# Editing a nanobody against the molybdopterin synthase sulfur carrier subunit

Target sequence: MQQSIQIKIESFGAIEKLLPQNLSIVCPANILVKDVLDQIVTLHPECTQAMEKCACAIEDNVITRQSALNQPCTLVLLSPVAGG

Starting nanobody sequence: QVQLVESGGALVQPGGSLRLSCAASGFISSILSMNWYRQAPGKEREWVAGITVGSGSTRYEDSVKGRFTISRDDARNTVYLQMNSLKPEDTAVYYCAALVEDPDDPDEYYEYWGQGTQVTVSS

In silico complex, binder last:
Amino acid sequence: MQQSIQIKIESFGAIEKLLPQNLSIVCPANILVKDVLDQIVTLHPECTQAMEKCACAIEDNVITRQSALNQPCTLVLLSPVAGG
Amino acid sequence: QVQLVESGGALVQPGGSLRLSCAASGFISSILSMNWYRQAPGKEREWVAGITVGSGSTRYEDSVKGRFTISRDDARNTVYLQMNSLKPEDTAVYYCAALVEDPDDPDEYYEYWGQGTQVTVSS
Repeated sequence: MQQSIQIKIESFGAIEKLLPQNLSIVCPANILVKDVLDQIVTLHPECTQAMEKCACAIEDNVITRQSALNQPCTLVLLSPVAGG
Repeated sequence: QVQLVESGGALVQPGGSLRLSCAASGFISSILSMNWYRQAPGKEREWVAGITVGSGSTRYEDSVKGRFTISRDDARNTVYLQMNSLKPEDTAVYYCAALVEDPDDPDEYYEYWGQGTQVTVSS
């Protein structure tokens, strides 16, 4: 039986205004970052393009979307802002 | 709490069709979206298709577009995945997942998973 973990979402850049400020997802441990992102996009389809361009980080370390999440954490989404 | 039960997995030949079902029960009024995932042996789990409950909007992973169709029967609280033109690379355990909003905190979501159903595409 997998334990549940809480993943808080912080977002910066273009995607920030498309997502709730206090978004969190309680999910099974060993969920992939990409699976979390796919759930968010399904819920908020307006963020699809911004999400495709995001870098993902935990504790200031960039991680891949293929990374597994095994403990409660804050997943940081870093999207480019629109250029001037 | 929400329980999900997948069914419909089978052995089929390449080019064949199969329809998977995911029945939801329990506290289903807060389900916001339902998704299908799959995991082939020795590979990472991948998202396949999703449907938003309120709007009915659907999304598909590129490799299944045009072959797979996700749909929902609100009266039965069941989501389906119609899989056509099946290929050996579609062989996997298929999982249903539901994203559920906390009724007391609308920014908190819970993800529930079924146990999976095996699809094997082989001659």

The site on the target, the molybdopterin synthase sulfur carrier subunit, centres on a strand from Asn22 to Pro28 and a neighbouring helix from Lys34 to Leu43. The nanobody's CDR3 loop runs along the strand, while CDR1, CDR2 and several framework residues face the helix. All structures and outcomes here are computed predictions, and none has been measured in an experiment.

Numbering is sequential along each chain and follows no antibody scheme. Residues belong to the nanobody unless marked as the target's. Each variant is compared with the parent sequence, meaning the best design up to that point.

## Glu108→Asn and Glu111→His

Is this variant predicted to retain, exceed or fall short of the parent sequence's binding? It falls short, and the edits are dropped.

Glu111 pairs its backbone with target Val26, rests against target Cys27 and hydrogen-bonds to target Gln39, while Glu108 only grazes the strand. Histidine may fit poorly at 111, but the variant has no reliable modelled placement, and neither edit can be blamed alone.

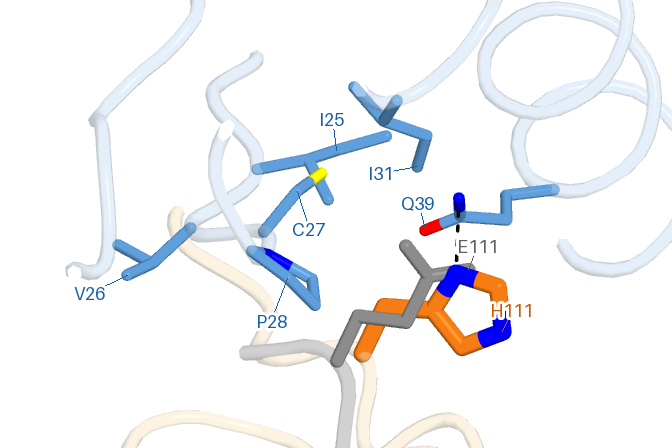
Glu111→His near target Val26, Cys27 and Gln39, with the old side chain gray, the new one orange and target residues blue. Here and below, any dashes link polar atoms that lie close in one sampled model; the text counts only contacts that most of the models share.

## Asn35→Tyr and Tyr110→Met

Do these edits improve predicted binding? No, they make it worse, so the parent sequence stays.

Asn35 hydrogen-bonds to target Thr42, and Tyr110 lies against target Val26. A tyrosine at 35 could crowd the helix, or methionine could replace a flat ring poorly at 110. The new contacts are too uncertain to decide.

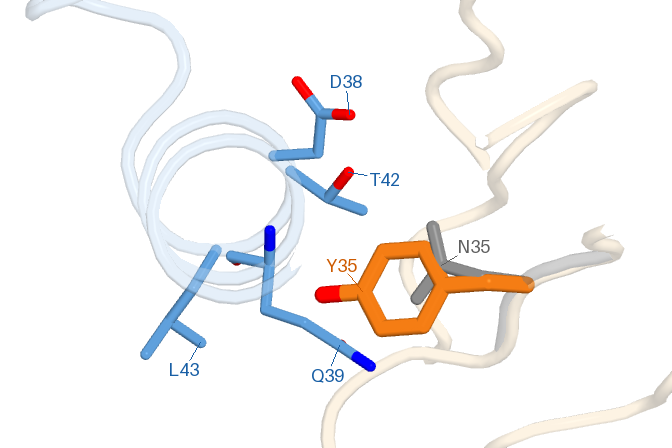
Asn35→Tyr, laid onto the parent sequence's pose, beside target Asp38, Gln39, Thr42 and Leu43.

## Glu108→Thr

Predicted gain, loss or no change from Glu108→Thr? Essentially no change, and Glu108 stays.

Glutamate brushes target Gln6, Ser24 and Val26, whereas threonine settles against target Ser24. Elsewhere, Tyr37 loses its hydrogen bond to the backbone of target Asp35. These small shifts may cancel.

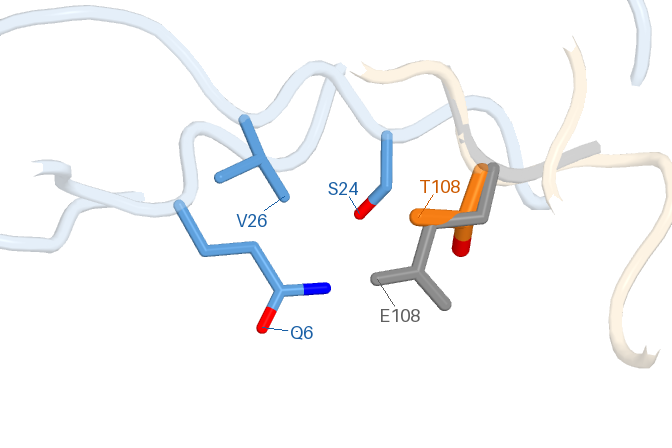
Glu108→Thr beside target Gln6, Ser24 and Val26.

## Leu99→Asp

Does Leu99→Asp match, exceed or fall short of the parent sequence's modelled binding? It falls short, so leucine remains.

Leu99 makes a nonpolar contact with target Leu43. With aspartate, the nanobody cannot be placed confidently. A charged group probably pays to shed water here and gets little back from a hydrocarbon neighbour.

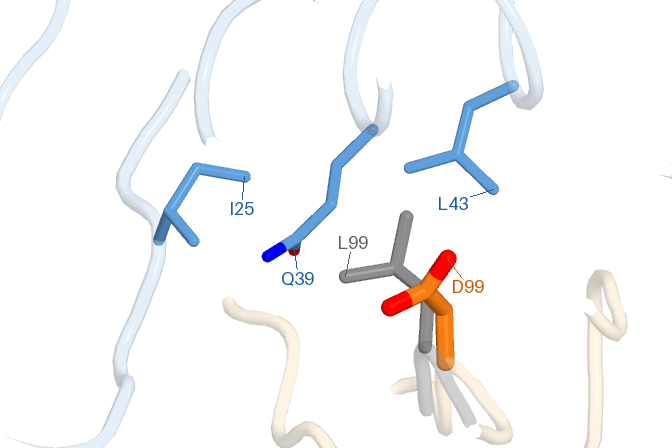
Leu99→Asp near target Ile25, Gln39 and Leu43.

## Asn35→Arg and Glu111→Thr

Is this pair expected to improve binding? No, it weakens it, and neither edit is kept.

The original residues hydrogen-bond to the helix, Asn35 to target Thr42 and Glu111 to target Gln39. Arginine may be too long for the first role and threonine too short for the second, though no dependable complex emerges to check either idea.

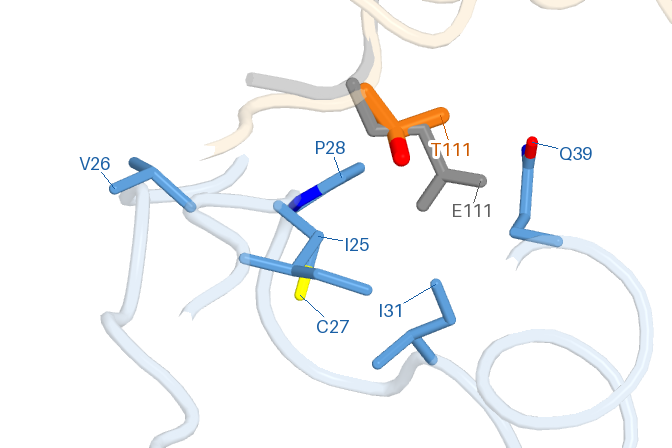
Glu111→Thr, laid onto the parent sequence's pose, near target Val26, Cys27 and Gln39.

## Asp107→Asn and Glu111→Asn

Gain, loss or no change in computed binding from these edits? A large gain, and this variant becomes the parent sequence.

Asn107 preserves the contact with target Asn22 and the backbone pairing with target Ser24. Asn111 still pairs with target Val26, touches target Cys27 and hydrogen-bonds to target Gln39, though it no longer packs against that glutamine. Leu99 now does, while Arg59 gains a hydrogen bond to target Thr42 and Trp113 reaches target Asp35. Glu44 loses contact with target Leu32.

Both edits replace an acid with a neutral amide that can still hydrogen-bond. Less negative charge plausibly suits a site containing target Asp35 and Asp38, but the credit cannot be divided between the edits.

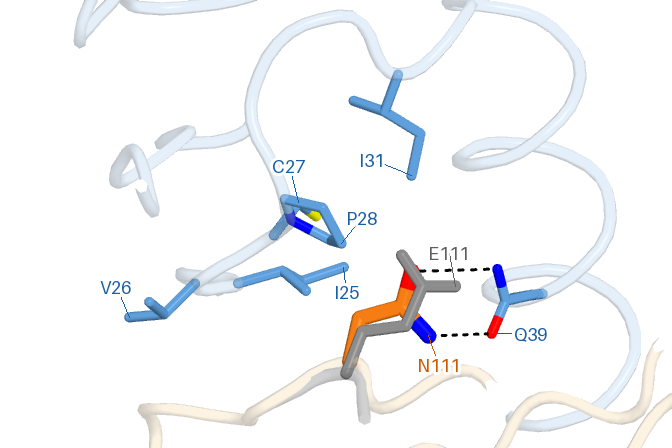
Glu111→Asn near target Val26, Cys27 and Gln39.

## Arg59→Ser

Does Arg59→Ser retain, exceed or fall short of the parent sequence's predicted binding? It falls far short and is discarded.

Arg59 stretches along the helix, lying on target Val41 and hydrogen-bonding to target Thr42 and the backbone of target Asp38. Serine probably lacks the reach to do this, and the variant has no clear docking position.

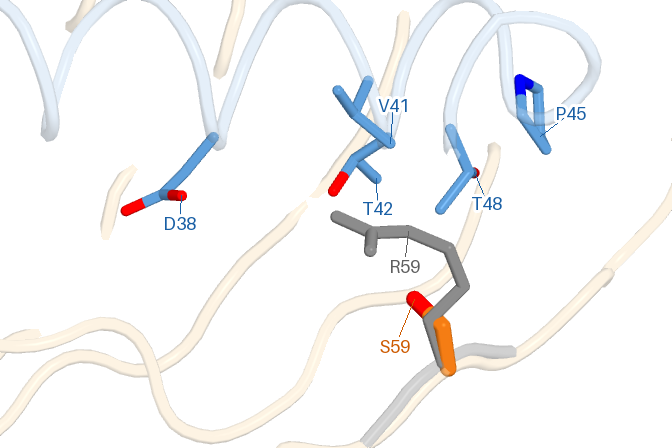
Arg59→Ser, laid onto the parent sequence's pose, near target Asp38, Val41 and Thr42.

## Asn35→Arg and Asn111→Thr

Do these edits improve modelled binding? No, they make it much worse, and both asparagines stay.

Asn35 and Asn111 hydrogen-bond to target Thr42 and Gln39, respectively. Their replacements are also polar, yet give no trustworthy interface. This suggests that length and shape matter at one or both positions.

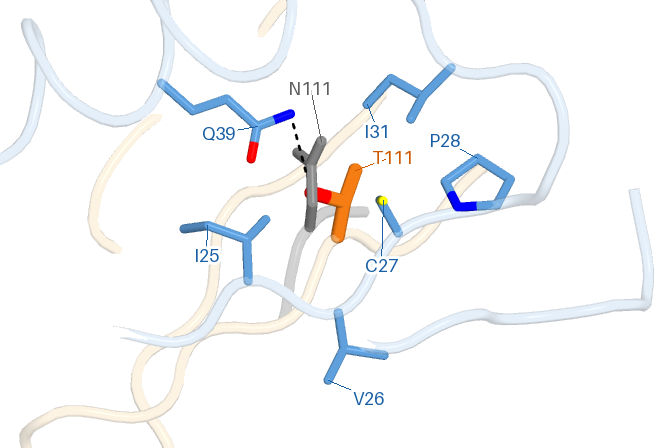
Asn111→Thr near target Val26, Cys27 and Gln39.

## Asn111→Phe

Predicted gain, loss or no change from Asn111→Phe? A loss, so Asn111 is kept.

Phenylalanine maintains the backbone pairing with target Val26 and leans on target Ile31 and Gln39, but gives up asparagine's hydrogen bond to the latter. Tyr37 picks up a bond to that glutamine, while Leu32 loses target Leu43, Ser33 loses target Thr42, and Asn35 no longer hydrogen-bonds to it. The ring seems to fit at the expense of CDR1's hold on the helix.

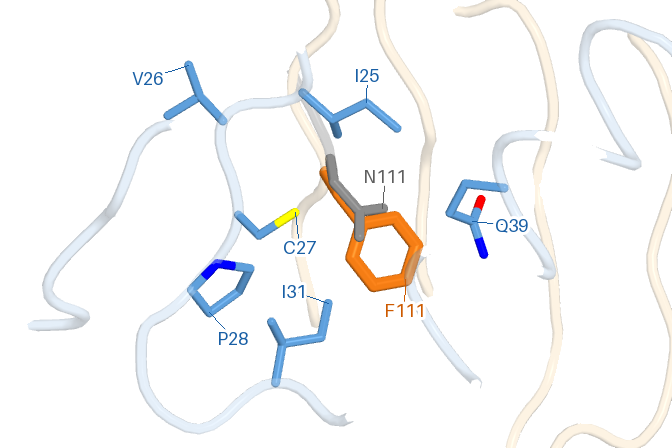
Asn111→Phe near target Val26, Ile31 and Gln39.

## Tyr109→Asn

Is Tyr109→Asn expected to equal, exceed or fall short of the parent sequence's binding? It falls far short, and tyrosine remains.

Tyr109 lies against target Leu23, Ile25 and Leu43, bridging strand and helix, while its backbone pairs with target Ser24 and Val26. Asparagine could in principle make the same backbone bonds, yet the variant's placement is uncertain. The large nonpolar surface of the ring is probably what is missing.

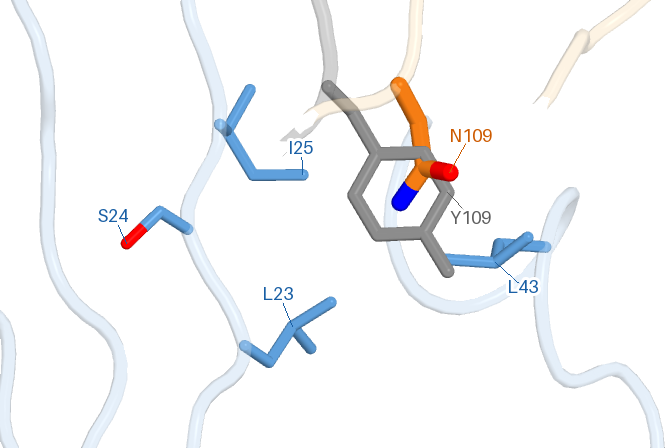
Tyr109→Asn beside target Leu23, Ser24, Ile25 and Leu43.

## Asn35→Arg and Thr52→Asn

Does this pair improve computed binding? No, it makes it far worse and is set aside.

Asn35 and Thr52 both hydrogen-bond to target Thr42, Thr52 through the target's backbone. Larger residues may crowd this spot, although their contacts cannot be assigned reliably. Arg35 has now appeared with several partners, always in a poorer variant, which makes it suspect without isolating it.

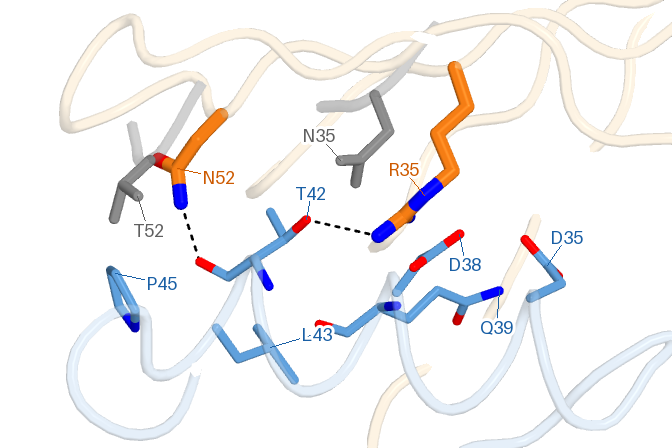
Asn35→Arg and Thr52→Asn near target Asp38, Gln39, Thr42 and Leu43.

## Leu99→Phe and Asn111→Tyr

Gain, loss or no change in predicted binding from these edits? A large loss, leaving the parent sequence unchanged.

Phe99 keeps target Gln39 and Leu43 and adds target Ile25. Tyr111 preserves asparagine's contacts and adds packing against target Ile25, Ile31 and Gln39. However, Ser33 and Asn35 both lose target Thr42, with Ser33 bonding to target Gln39 instead. As with Phe111, extra bulk in CDR3 may displace CDR1, so richer local packing need not make a better interface.

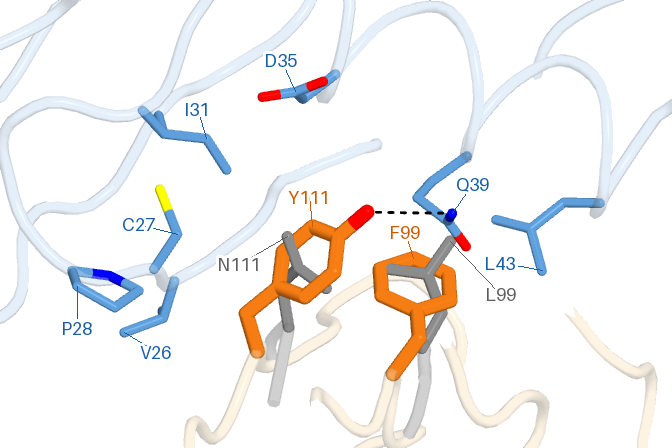
Leu99→Phe and Asn111→Tyr near target Cys27, Ile31, Gln39 and Leu43.

## Glu108→Thr alongside Asn107 and Asn111

In this setting, does Glu108→Thr retain, exceed or fall short of the parent sequence's modelled binding? It exceeds it and is carried forward.

Here Glu108 hydrogen-bonds to target Gln6 and touches target Val26. Threonine trades these for contact with target Ser24, and Tyr109 loses target Ile25. The contacts do not explain the gain. Since the same edit is neutral in the starting design, its value appears to depend on its neighbours.

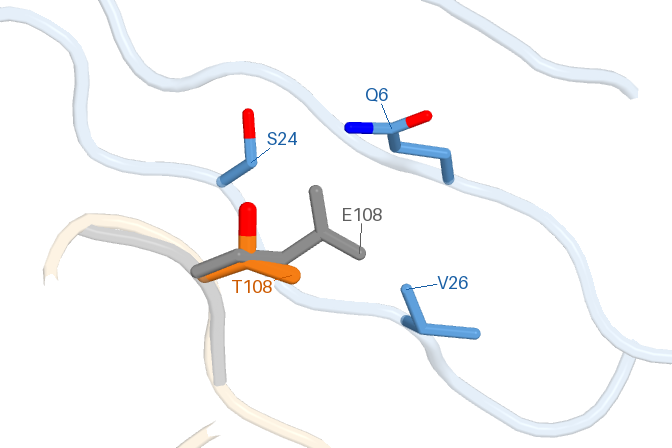
Glu108→Thr beside target Gln6, Ser24 and Val26.

## Arg59→Tyr and Asn107→Glu

Are these edits predicted to improve binding? No, they weaken it greatly, and both are dropped.

Arg59 contacts target Val41 and Thr42, while Asn107 meets target Asn22 and Ser24. The variant yields no convincing bound arrangement. Losing arginine's flexible reach and restoring an acid at 107 are both plausible causes, and each edit makes the nanobody more negative.

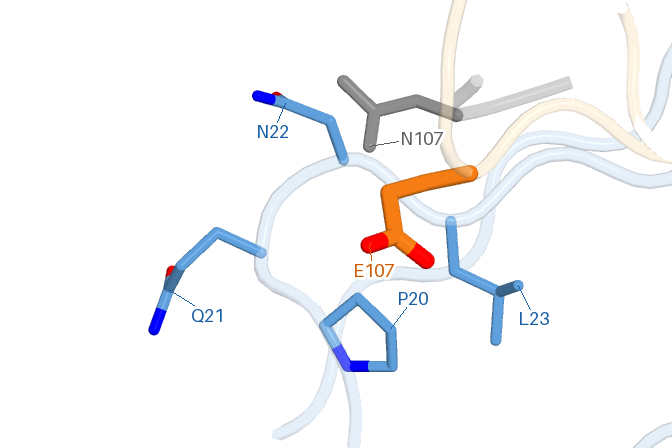
Asn107→Glu near target Pro20, Gln21, Asn22 and Leu23.

## Ser30→Gly

Computed gain, loss or no change from Ser30→Gly? No appreciable change, so serine stays.

Neither residue touches the target consistently, which probably explains the tolerance. Glu44 gains a contact with target Gln66 without evident benefit.

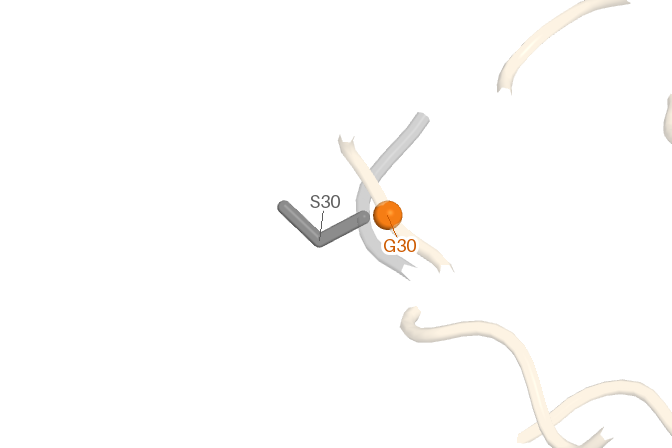
Ser30→Gly, with no target residue close enough to be drawn.

## Arg59→Ser alongside Thr108

With Thr108 present, does Arg59→Ser match, exceed or fall short of the parent sequence's predicted binding? It falls far short, and arginine is retained.

Arg59 rests on target Val41 and hydrogen-bonds to target Thr42, and serine again leaves the complex poorly defined. The CDR3 edit apparently cannot make up for losing this hold on the helix.

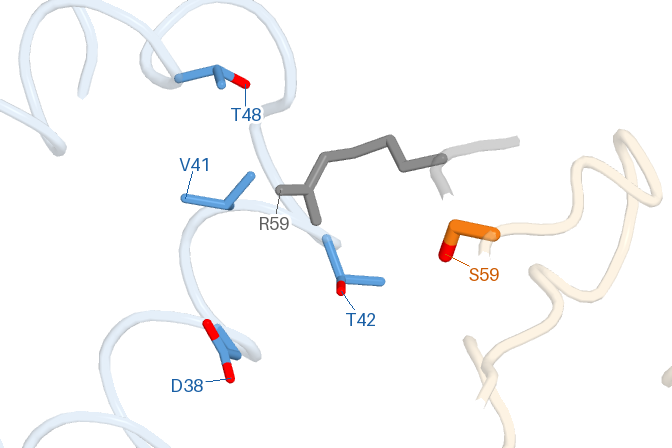
Arg59→Ser near target Asp38, Val41 and Thr42.

## Thr52→Trp and Asn111→Val

Do these edits improve modelled binding? No, they make it much worse, and neither is kept.

Trp52 touches target Thr42 but lacks threonine's hydrogen bond to its backbone. Val111 keeps the strand pairing but exchanges the hydrogen bond to target Gln39 for packing. Leu32 loses target Leu43 and Asn35 loses target Thr42, and new contacts from Tyr37, Leu99 and Tyr109 do not appear to compensate. Either edit could be unsettling CDR1.

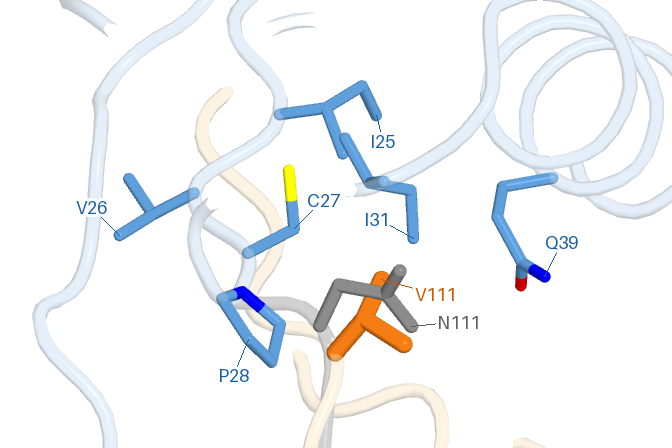
Asn111→Val near target Val26, Cys27 and Gln39.

## Thr52→Ser

Predicted gain, loss or no change from Thr52→Ser? A gain, and the edit is kept.

Thr52 hydrogen-bonds to the backbone of target Thr42, whereas serine only skims target Thr42 and Leu43. Meanwhile, Tyr109 regains target Ile25. Removing a methyl group may let the nanobody seat better, but the local contacts alone do not account for the result.

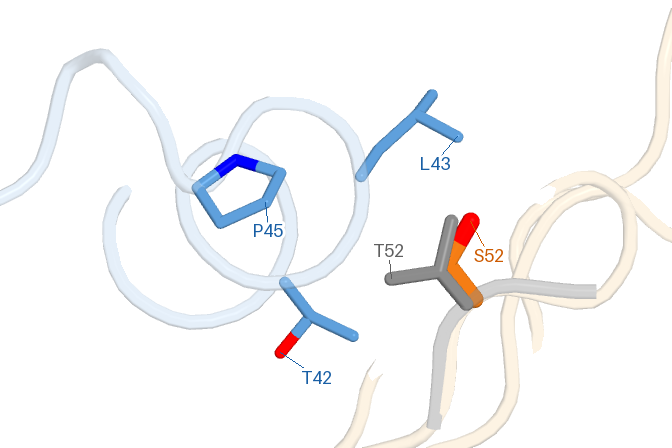
Thr52→Ser near target Thr42, Leu43 and Pro45.

## Thr52→Ser, Asp107→Asn, Glu108→Thr and Glu111→Asn together

The best design of the series carries these four edits. It is predicted to bind far better than the start, and its interface is modelled with confidence.

Final nanobody sequence: QVQLVESGGALVQPGGSLRLSCAASGFISSILSMNWYRQAPGKEREWVAGISVGSGSTRYEDSVKGRFTISRDDARNTVYLQMNSLKPEDTAVYYCAALVEDPDDPNTYYNYWGQGTQVTVSS

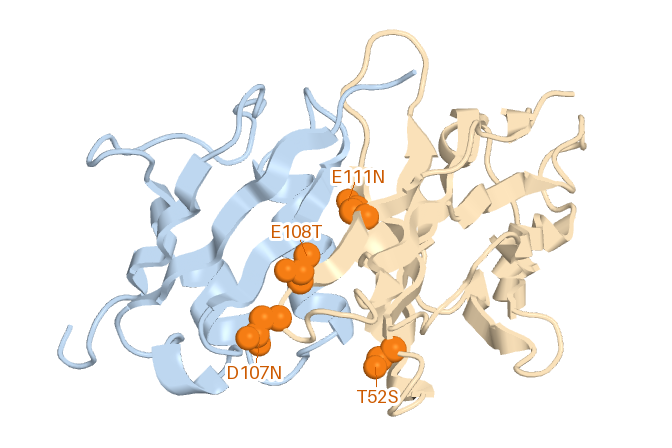
The whole final complex, with the target pale blue, the nanobody pale orange and the side chains that differ from the start as orange spheres.

## What this target wants from a binder

Along the strand, the predictions favor backbone pairing from residues 107, 109 and 111 to target Ser24 and Val26. Tyrosine suits 109, where it covers target Leu23, Ile25 and Leu43. Around it, compact, neutral, polar side chains do best: asparagines at 107 and 111, introduced together, and threonine at 108 once they are present.

Along the helix, the predictions favor a long arginine at 59 reaching target Asp38, Val41 and Thr42, a small serine at 52 and leucine at 99. Asn35 keeps its hydrogen bond to target Thr42 in the best design, though it is never edited alone. The unedited framework residues Tyr37, Arg45, Trp47 and Trp113 complete the interface, including a salt bridge from Arg45 to target Asp35.

The predictions argue against an acid at 99, an acidic stretch from 107 to 111, and short replacements for Arg59 or Tyr109. They also disfavor aromatic rings at 111, where added packing comes with lost CDR1 contacts on the helix.